Researcher: The binder covers a helix and neighbouring strands on a RelE/ParE family toxin from a Dehalococcoidia bacterium. It is a nanobody, numbered sequentially along its chain.

Target: MSQTDADRVLSALERYAETGQGDVKPLRGMNNVRRLRHGDYRVFFVVNRVEHRIEVASVRHRREANR

Starting binder: QVQLQESGGGLVQAGGSLTLSCAVSGLIDSIAFNGWFRQAPGKEREFVAAITSTGLITYYTDSVKGRFTISRDNAKNTVFLQMNSLKPEDTAVYYCAASRSRNLLLVGLPSQYDYWGQGTQVTVSS

The predicted pose of the binder on its target:
């Protein structure tokens, strides 16, 4: 992940945590897991309502999704 | 530079709880992540948990999910690791670390952390 891509992905995830805005969809069959899509990256996470935080489960690159 | 000082380690019985603290000082504006790592004798240092400097995003290794909680106090520049339901397998030296990198893929790698504390021993008896 380039420094520019890393910065953009983290910023997108933080924006979602603060505002609810972003390319986020729930994963079917996975309780409370959501996916944020930004460029070639997919961030899988759970929202912690008690602490108002996101718990990241994994970060995947588009090419790695074919595995 | 950034200085990190852990506290709160000790001896606890299995099933018990312990809170680790990490005081962060110095040129902290460059820090993107704070993390906790641990190293048991004869093993490599392993990732436990991380939190962004904003406090909004957290990461946990699978073996501690549901038992450990990372948090921070923005006003005091202190990072915490609340450890509940402790097991003998959690016995290790716990290190606080800080990273300038914003790379989410590499948050679990010790090589990505620029600053480290001295470590605090946690011993969980059976």
């Amino acid at each position: 992940m380039s420094q520019t891509d890393a910065d953009r992905v983290l910023s997108a995830l933080e924006r979602y945590a603060e505002t609810g805005q972003g390319d986020v969809k729930p994963l079917r069959g996975m309780n409370n897991v959501r996916r944020l899509r930004h460029g070639d990256y997919r961030v899988f996470f759970v929202v912690n309502r008690v602490e108002h935080r996101i718990e990241v489960a994994s970060v995947r690159h588009r090419r790695e999704a074919n595995r | 530079q950034v200085q990190l000082q852990e506290s709160g380690g000790g001896l606890v019985q299995a099933g018990g709880s312990l809170t680790l603290s990490c005081a962060v000082s110095g040129l902290i504006d460059s820090i993107a992540f704070n993390g906790w790592f641990r190293q048991a004798p004869g093993k490599e240092r392993e990732f436990v948990a991380a939190i962004t400097s904003t406090g909004l995003i957290t990461y946990y290794t699978d073996s501690v999910k549901g038992r450990f909680t990372i948090s921070r106090d923005n006003a005091k520049n202190t990072v915490f690791l609340q450890m509940n339901s402790l097991k003998p397998e959690d016995t290790a030296v716990y290190y606080c670390a800080a990273s300038r990198s914003r790379n989410l893929l590499l948050v679990g790698l010790p090589s990505q952390y620029d600053y480290w504390g001295q470590g605090t021993q946690v011993t969980v008896s059976s």

How do they meet?

Modeller: The binder's CDR2 loop pairs backbone to backbone with target Ile54 and Val56 and also touches the helix. CDR3 lies against the helix near target Asp7 and Leu10, and reaches target Met1 and Val59. Every structure and binding outcome here is computed rather than measured. Each variant is compared with the reference, the best design so far.

Researcher: True or false: T58V weakens predicted binding.

Modeller: False, it strengthens it, and this becomes the reference. Binder Thr58 in CDR2 hydrogen-bonds to the backbone of target Ile54. Valine gives up that side-chain bond, keeps the backbone pairing and packs against target Glu55. A small, branched, nonpolar residue probably suits this strand.

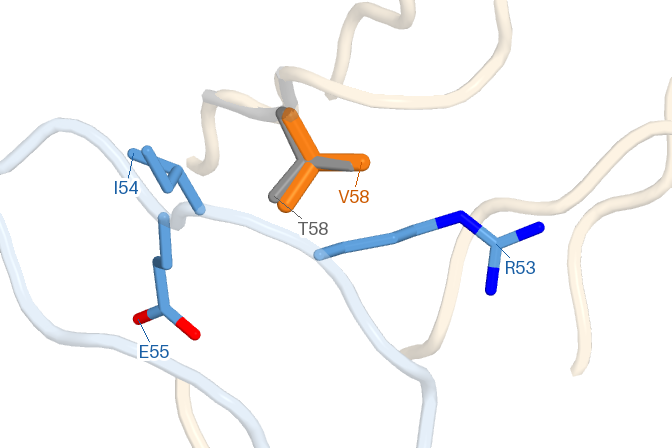
T58V beside target Arg53, Ile54 and Glu55, with the old side chain gray, the new one orange and target residues blue. Throughout, dashed lines are the polar contacts of just the one model drawn; the text follows the consensus of the predictions, so the two can differ.

Researcher: Is N103Q likely to gain or lose affinity?

Modeller: Likely to lose it. Binder Asn103 in CDR3 rests against target Met1 and Ala6, while glutamine only grazes that region. The longer amide seems to fit less snugly.

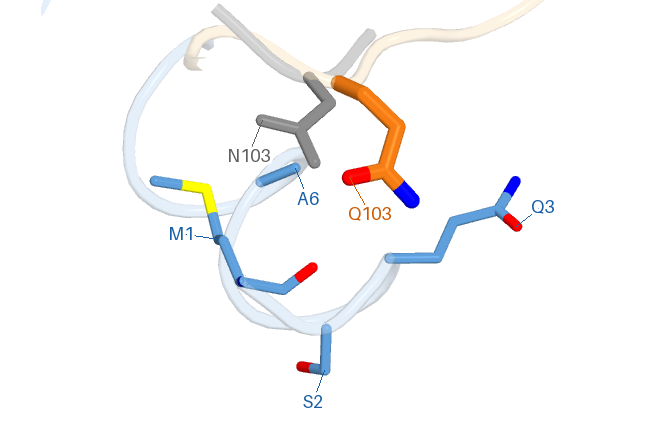
N103Q with target Met1, Ser2, Gln3 and Ala6.

Researcher: Does G55Y make the binder stickier?

Modeller: No, less sticky in the prediction. The backbone bond from this CDR2 position to target Arg53 survives, but the ring finds no partner, and binder Ile57 loses contact with target Ile54. The bulk may disturb the loop.

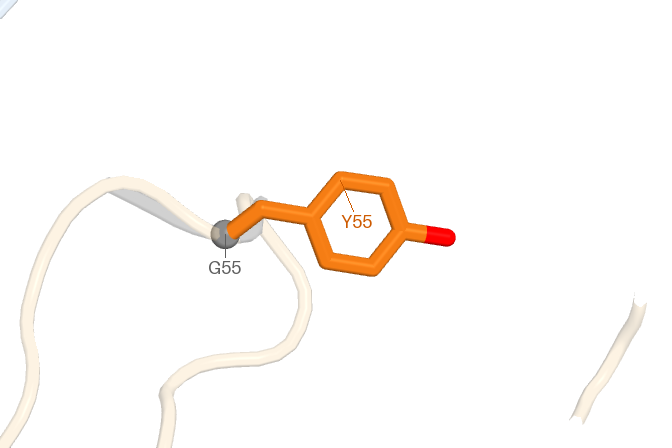
G55Y, with no target residue close enough to be drawn.

Researcher: Tighter or looser after V58F?

Modeller: Much looser, as modelled. Phenylalanine keeps the backbone pairing and touches target Arg53 and Ile54 as well as Glu55. Those added contacts don't explain the drop, though the ring may be too large to sit comfortably here.

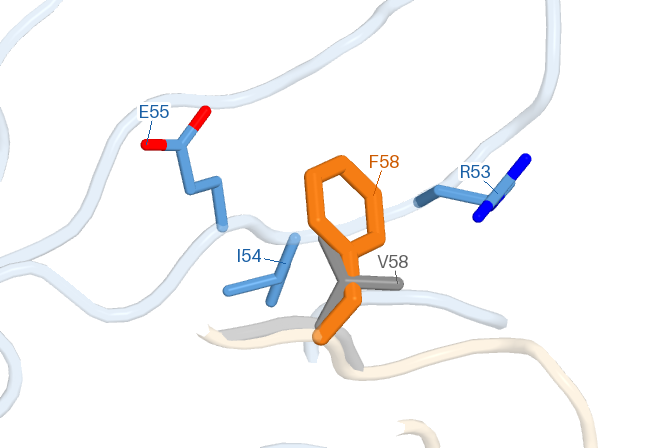
V58F with target Arg53, Ile54 and Glu55.

Researcher: After L105E, does it bind more or less avidly?

Modeller: Apparently neither; predicted binding barely moves, so leucine stays. Binder Leu105 in CDR3 lies against target Met1, Tyr41 and Val59. Glutamate loses Tyr41 but keeps the other two, perhaps through the carbon part of its side chain.

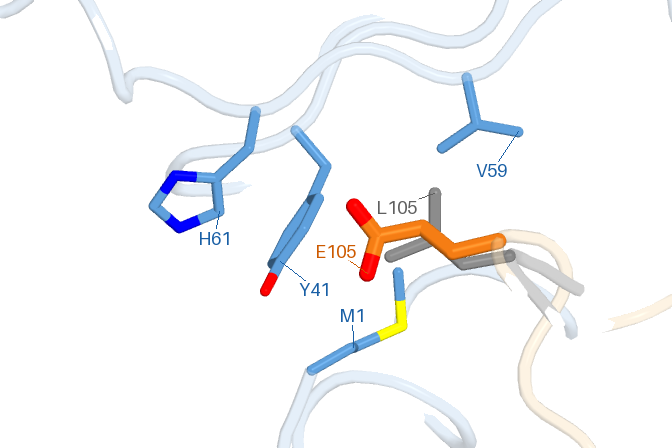
L105E with target Met1, Tyr41, Val59 and His61.

Researcher: True or false: R102Y makes it a weaker binder.

Modeller: True, far weaker by prediction. Binder Arg102 in CDR3 forms a salt bridge with target Asp7, hydrogen-bonds to Ser11 and leans on Leu10. Tyrosine lies along the helix but makes neither polar link. Losing the charge pair is the likely cost.

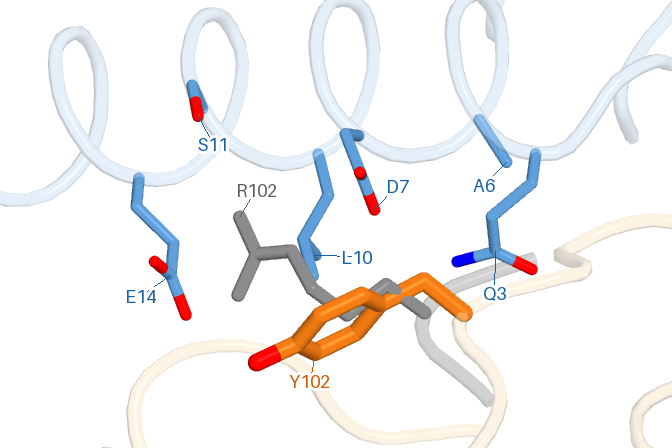
R102Y with target Ala6, Asp7, Leu10 and Ser11.

Researcher: Are T54F, I57L and L104F together likely to gain or lose affinity?

Modeller: Likely to lose a great deal, and the variant's placement on the target is uncertain. In the reference, binder Thr54 hydrogen-bonds to target Glu14, binder Ile57 touches target Leu13, Glu14 and Ile54, and binder Leu104 meets target Val9, Leu10 and Val59. The new contacts can't be read, nor any one edit blamed.

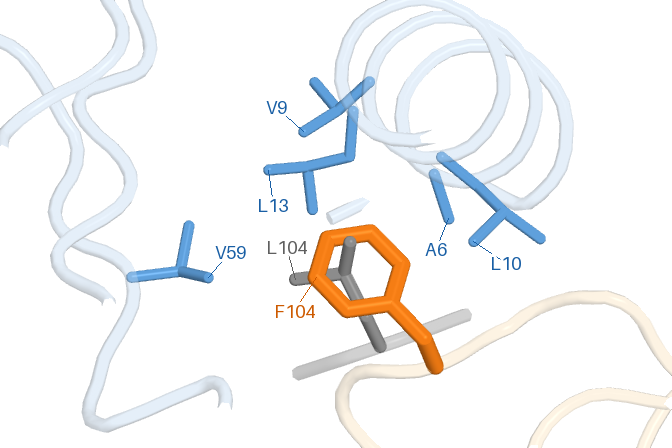
L104F with target Val9, Leu10, Leu13 and Val59.

Researcher: Does L104R make it stickier?

Modeller: No, it is predicted to be less sticky. Binder Leu104 in CDR3 covers the nonpolar patch of target Val9, Leu10 and Val59. Arginine leaves that patch and only brushes target Ala6, presumably because its charge is unwelcome there.

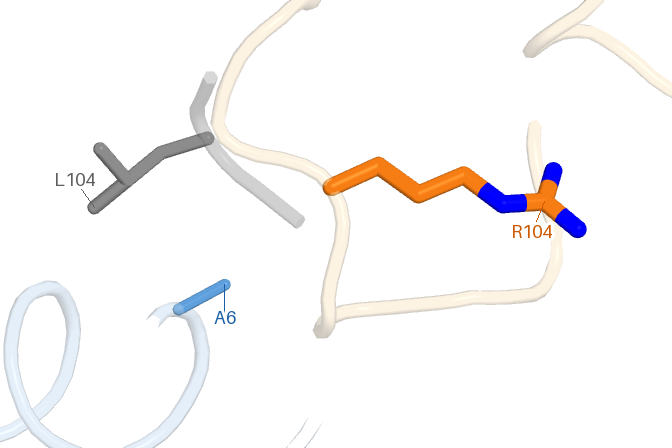
L104R near target Ala6, with the old binder laid onto the new pose.

Researcher: Tighter or looser after L105R?

Modeller: Tighter in the model, making this the reference. Arginine keeps leucine's contacts with target Met1, Tyr41 and Val59 and adds a salt bridge to target Glu64. Its long stem seems to do the packing while its tip reaches the acid.

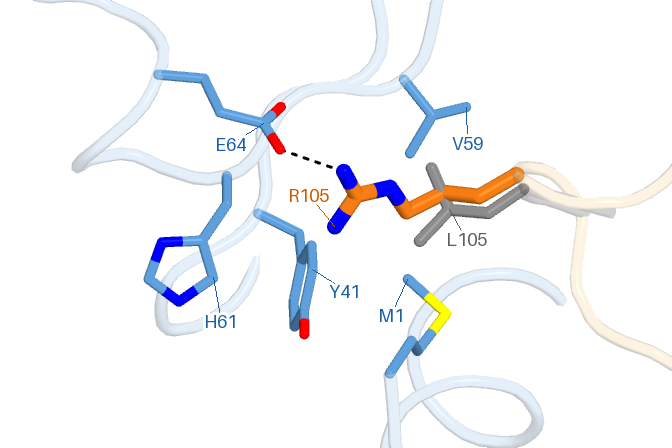
L105R with target Met1, Tyr41, Val59 and Glu64.

Researcher: More or less avid with N103Y?

Modeller: Less, the prediction suggests. Tyrosine keeps target Ala6 and trades Met1 for Gln3. Meanwhile binder Leu104 loses target Leu10, and binder Arg105 loses target Tyr41. Despite gains elsewhere, the ring may unsettle its neighbours.

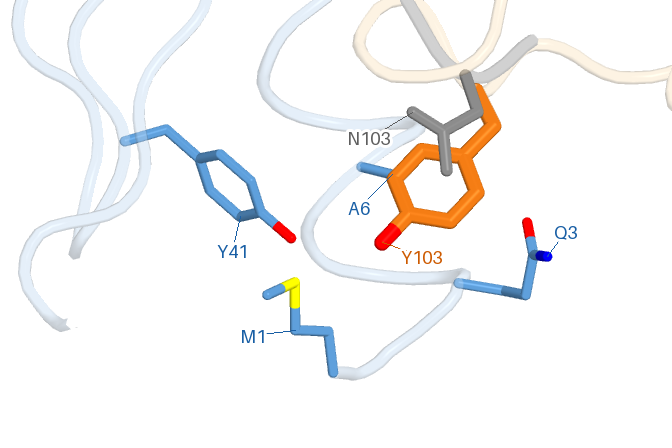
N103Y with target Met1, Gln3, Ala6 and Tyr41.

Researcher: True or false: R102K weakens binding.

Modeller: False; computed binding barely shifts, and arginine stays. Lysine drops the hydrogen bond to target Ser11 but keeps the Asp7 salt bridge and lies against Ala6 and Leu10. Set beside the tyrosine result, this points to positive charge as what matters.

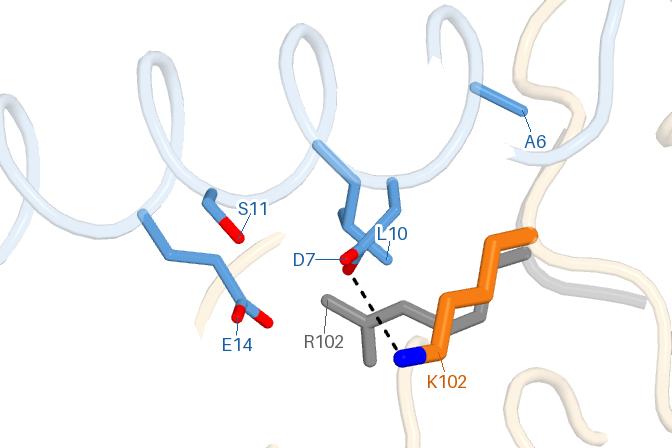
R102K with target Ala6, Asp7, Leu10 and Ser11.

Researcher: Should I51Y gain or lose affinity?

Modeller: It is expected to lose some. Binder Ile51 in CDR2 only skims target Arg53, and tyrosine makes no lasting target contact. Binder Val58 and Ile70 gain contacts with that arginine, so the contacts leave the loss unexplained.

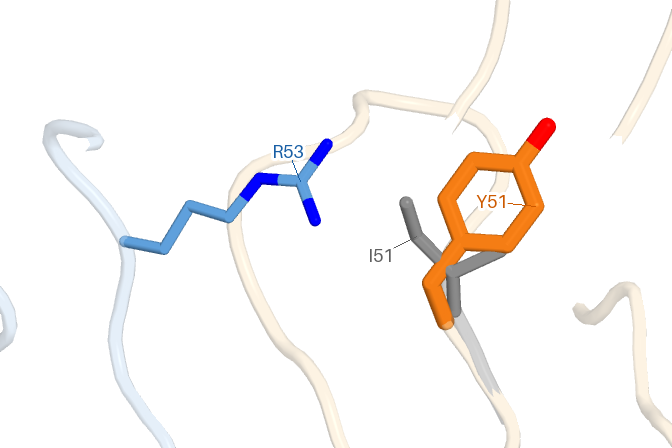
I51Y with target Arg53.

Researcher: Do V58T, R100L and N103D make it stickier?

Modeller: No, less sticky as computed. Binder Thr58 regains its bond to the backbone of target Ile54 but stops packing on Glu55. Binder position 100 in CDR3 stays off the target, and binder Asp103 keeps asparagine's contacts. Undoing T58V plausibly contributes, but the edits aren't separated here.

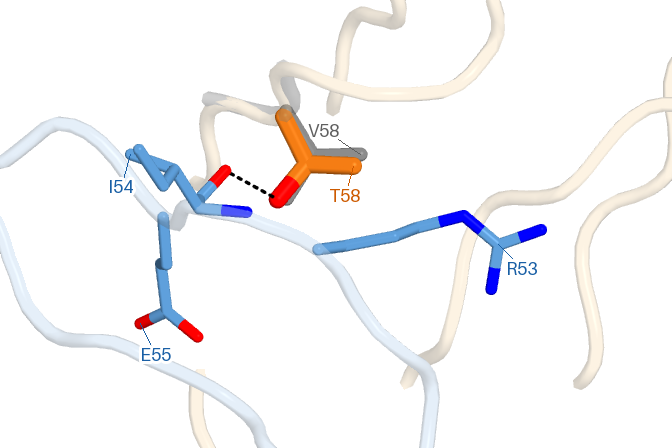
V58T with target Arg53, Ile54 and Glu55.

Researcher: Tighter or looser after G55P, R102K and N103T?

Modeller: Far looser by prediction, with no reliable bound arrangement to inspect. R102K alone is neutral, so suspicion falls on the other edits or the combination. Proline could distort the backbone that bonds to target Arg53, and threonine could fit poorly by target Met1 and Ala6.

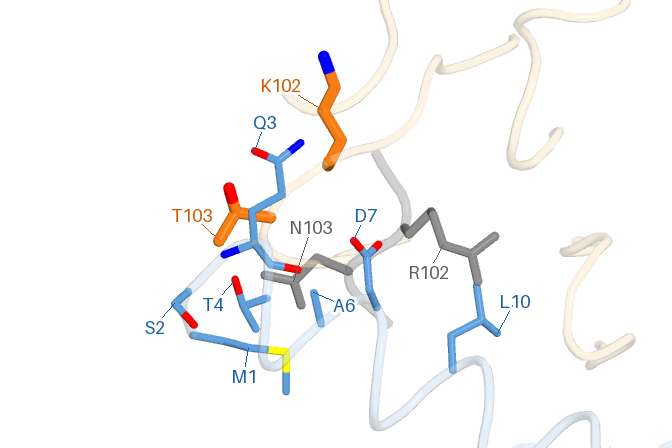
R102K and N103T near target Met1, Ala6, Asp7 and Leu10, with the variant laid onto the earlier design's pose.

Researcher: More or less avid with R102K, G108R and L109R?

Modeller: More avid, the model suggests, and all three pass into the reference. Binder Lys102 keeps the bridge to target Asp7. Further along CDR3, binder Arg108 hydrogen-bonds to the backbone of target Ala57, where glycine made no steady contact. Binder position 109 stays off the target. The new bond is a plausible cause, but neither arginine is tried alone.

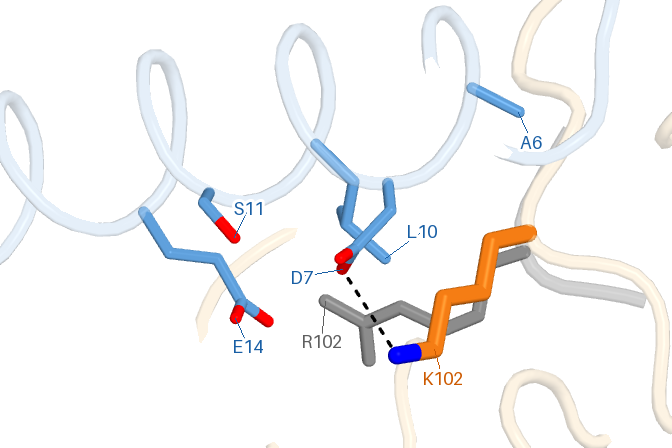
R102K with target Ala6, Asp7, Leu10 and Ser11.

Researcher: True or false: R105Y weakens binding.

Modeller: True, in the prediction. Tyrosine keeps target Met1, Tyr41 and Val59, adds Arg60 and His61, and hydrogen-bonds to the His61 backbone. It loses the salt bridge to target Glu64, which seems worth more than those additions.

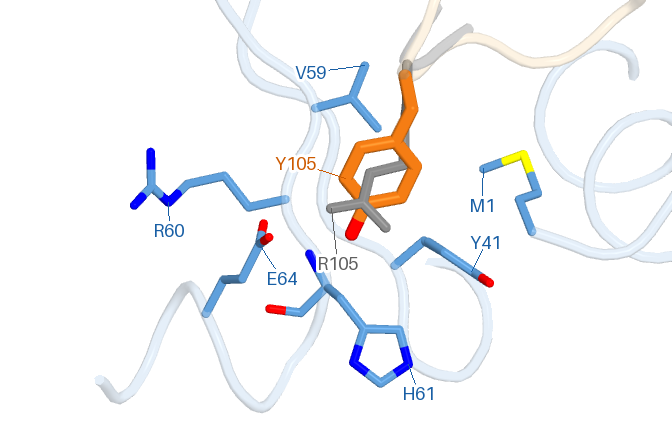
R105Y with target Tyr41, Val59, Arg60, His61 and Glu64.

Researcher: Are T52Y, T54K and Y59D likely to gain or lose affinity?

Modeller: Likely to lose it. In CDR2, binder Tyr52 settles against target Leu10, which threonine only grazed, and binder Asp59 keeps tyrosine's contact with target Val56. Binder Lys54 hardly reaches target Glu14 despite its opposite charge, and threonine's hydrogen bond is gone. Other packing shifts too, so no single cause stands out.

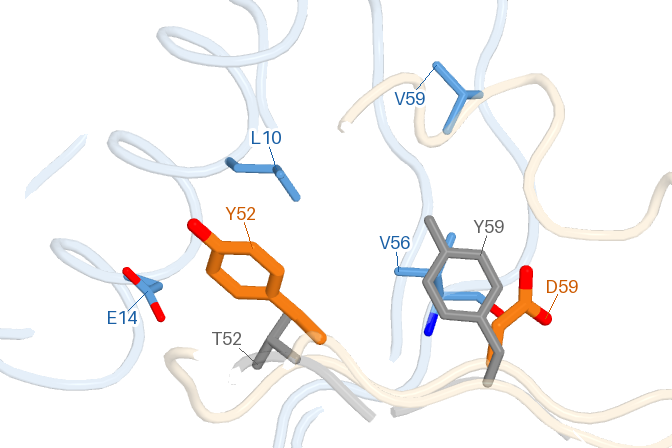
T52Y and Y59D with target Leu10, Glu14, Val56 and Val59.

Researcher: Does G55S make it stickier?

Modeller: No, about equally sticky as modelled, so glycine stays. Serine preserves the backbone bond to target Arg53. This position seems to tolerate a small side chain better than tyrosine's bulk.

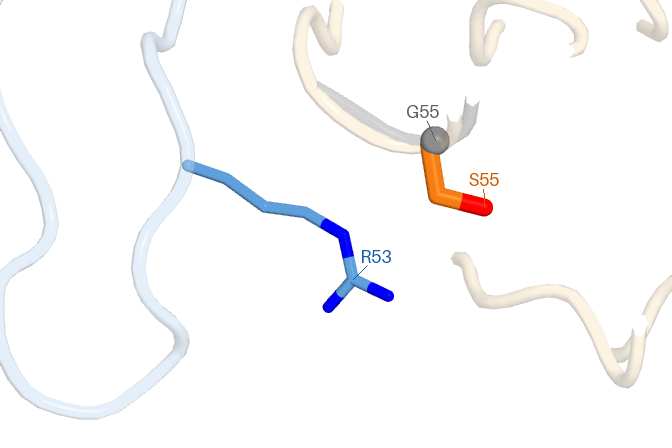
G55S with target Arg53.

Researcher: Tighter or looser after L56V, R105Y and R108W?

Modeller: Much looser, by prediction. Binder Val56 in CDR2 keeps its backbone pairing but loses leucine's packing against target Glu14, Ala17 and Glu18. Binder Tyr105 retains only target Val59, and binder Trp108 loses the bond to target Ala57. R105Y is unfavourable alone, but the others' shares are unknown.

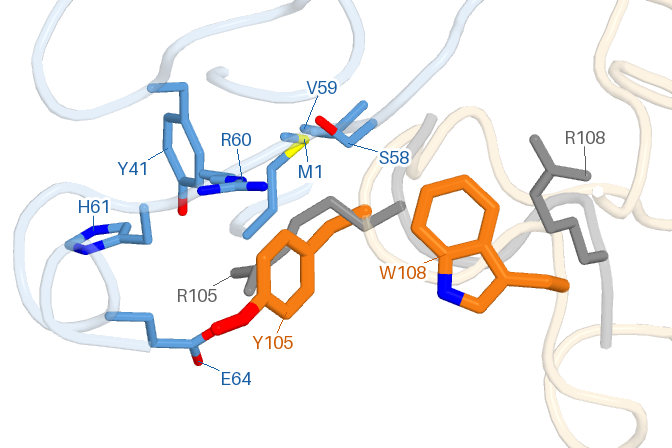
R105Y and R108W with target Met1, Tyr41, Val59 and Glu64.

Researcher: Which design comes out best?

Modeller: The one carrying T58V, R102K, L105R, G108R and L109R. Its interface is confidently modelled, and its predicted binding is far stronger than the starting design's.

Final binder: QVQLQESGGGLVQAGGSLTLSCAVSGLIDSIAFNGWFRQAPGKEREFVAAITSTGLIVYYTDSVKGRFTISRDNAKNTVFLQMNSLKPEDTAVYYCAASRSKNLRLVRRPSQYDYWGQGTQVTVSS

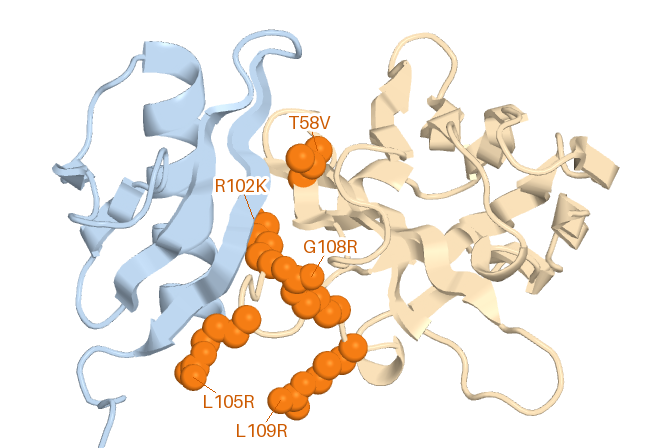
The whole final complex, with the target pale blue, the binder pale orange and side chains that differ from the start as orange spheres.

Researcher: What does this target want from a binder?

Modeller: The predictions favor a CDR2 paired with the backbone of target Ile54 and Val56, with valine at binder position 58 and glycine or serine at 55. Binder Thr54, Leu56 and Ile57 hold the helix around target Glu14, though they are only changed in combinations.

In CDR3, they favor lysine or arginine at 102 facing target Asp7, compact asparagine at 103, leucine at 104 on the nonpolar patch, and arginine at 105 reaching target Glu64. Arginines at 108 and 109 belong to the best design, but only the first holds a target contact.

The predictions argue against charge at binder position 104, a longer side chain at 103, and aromatic rings at 51, 55, 58, 102, 103 and 105, even where a ring touches more of the target.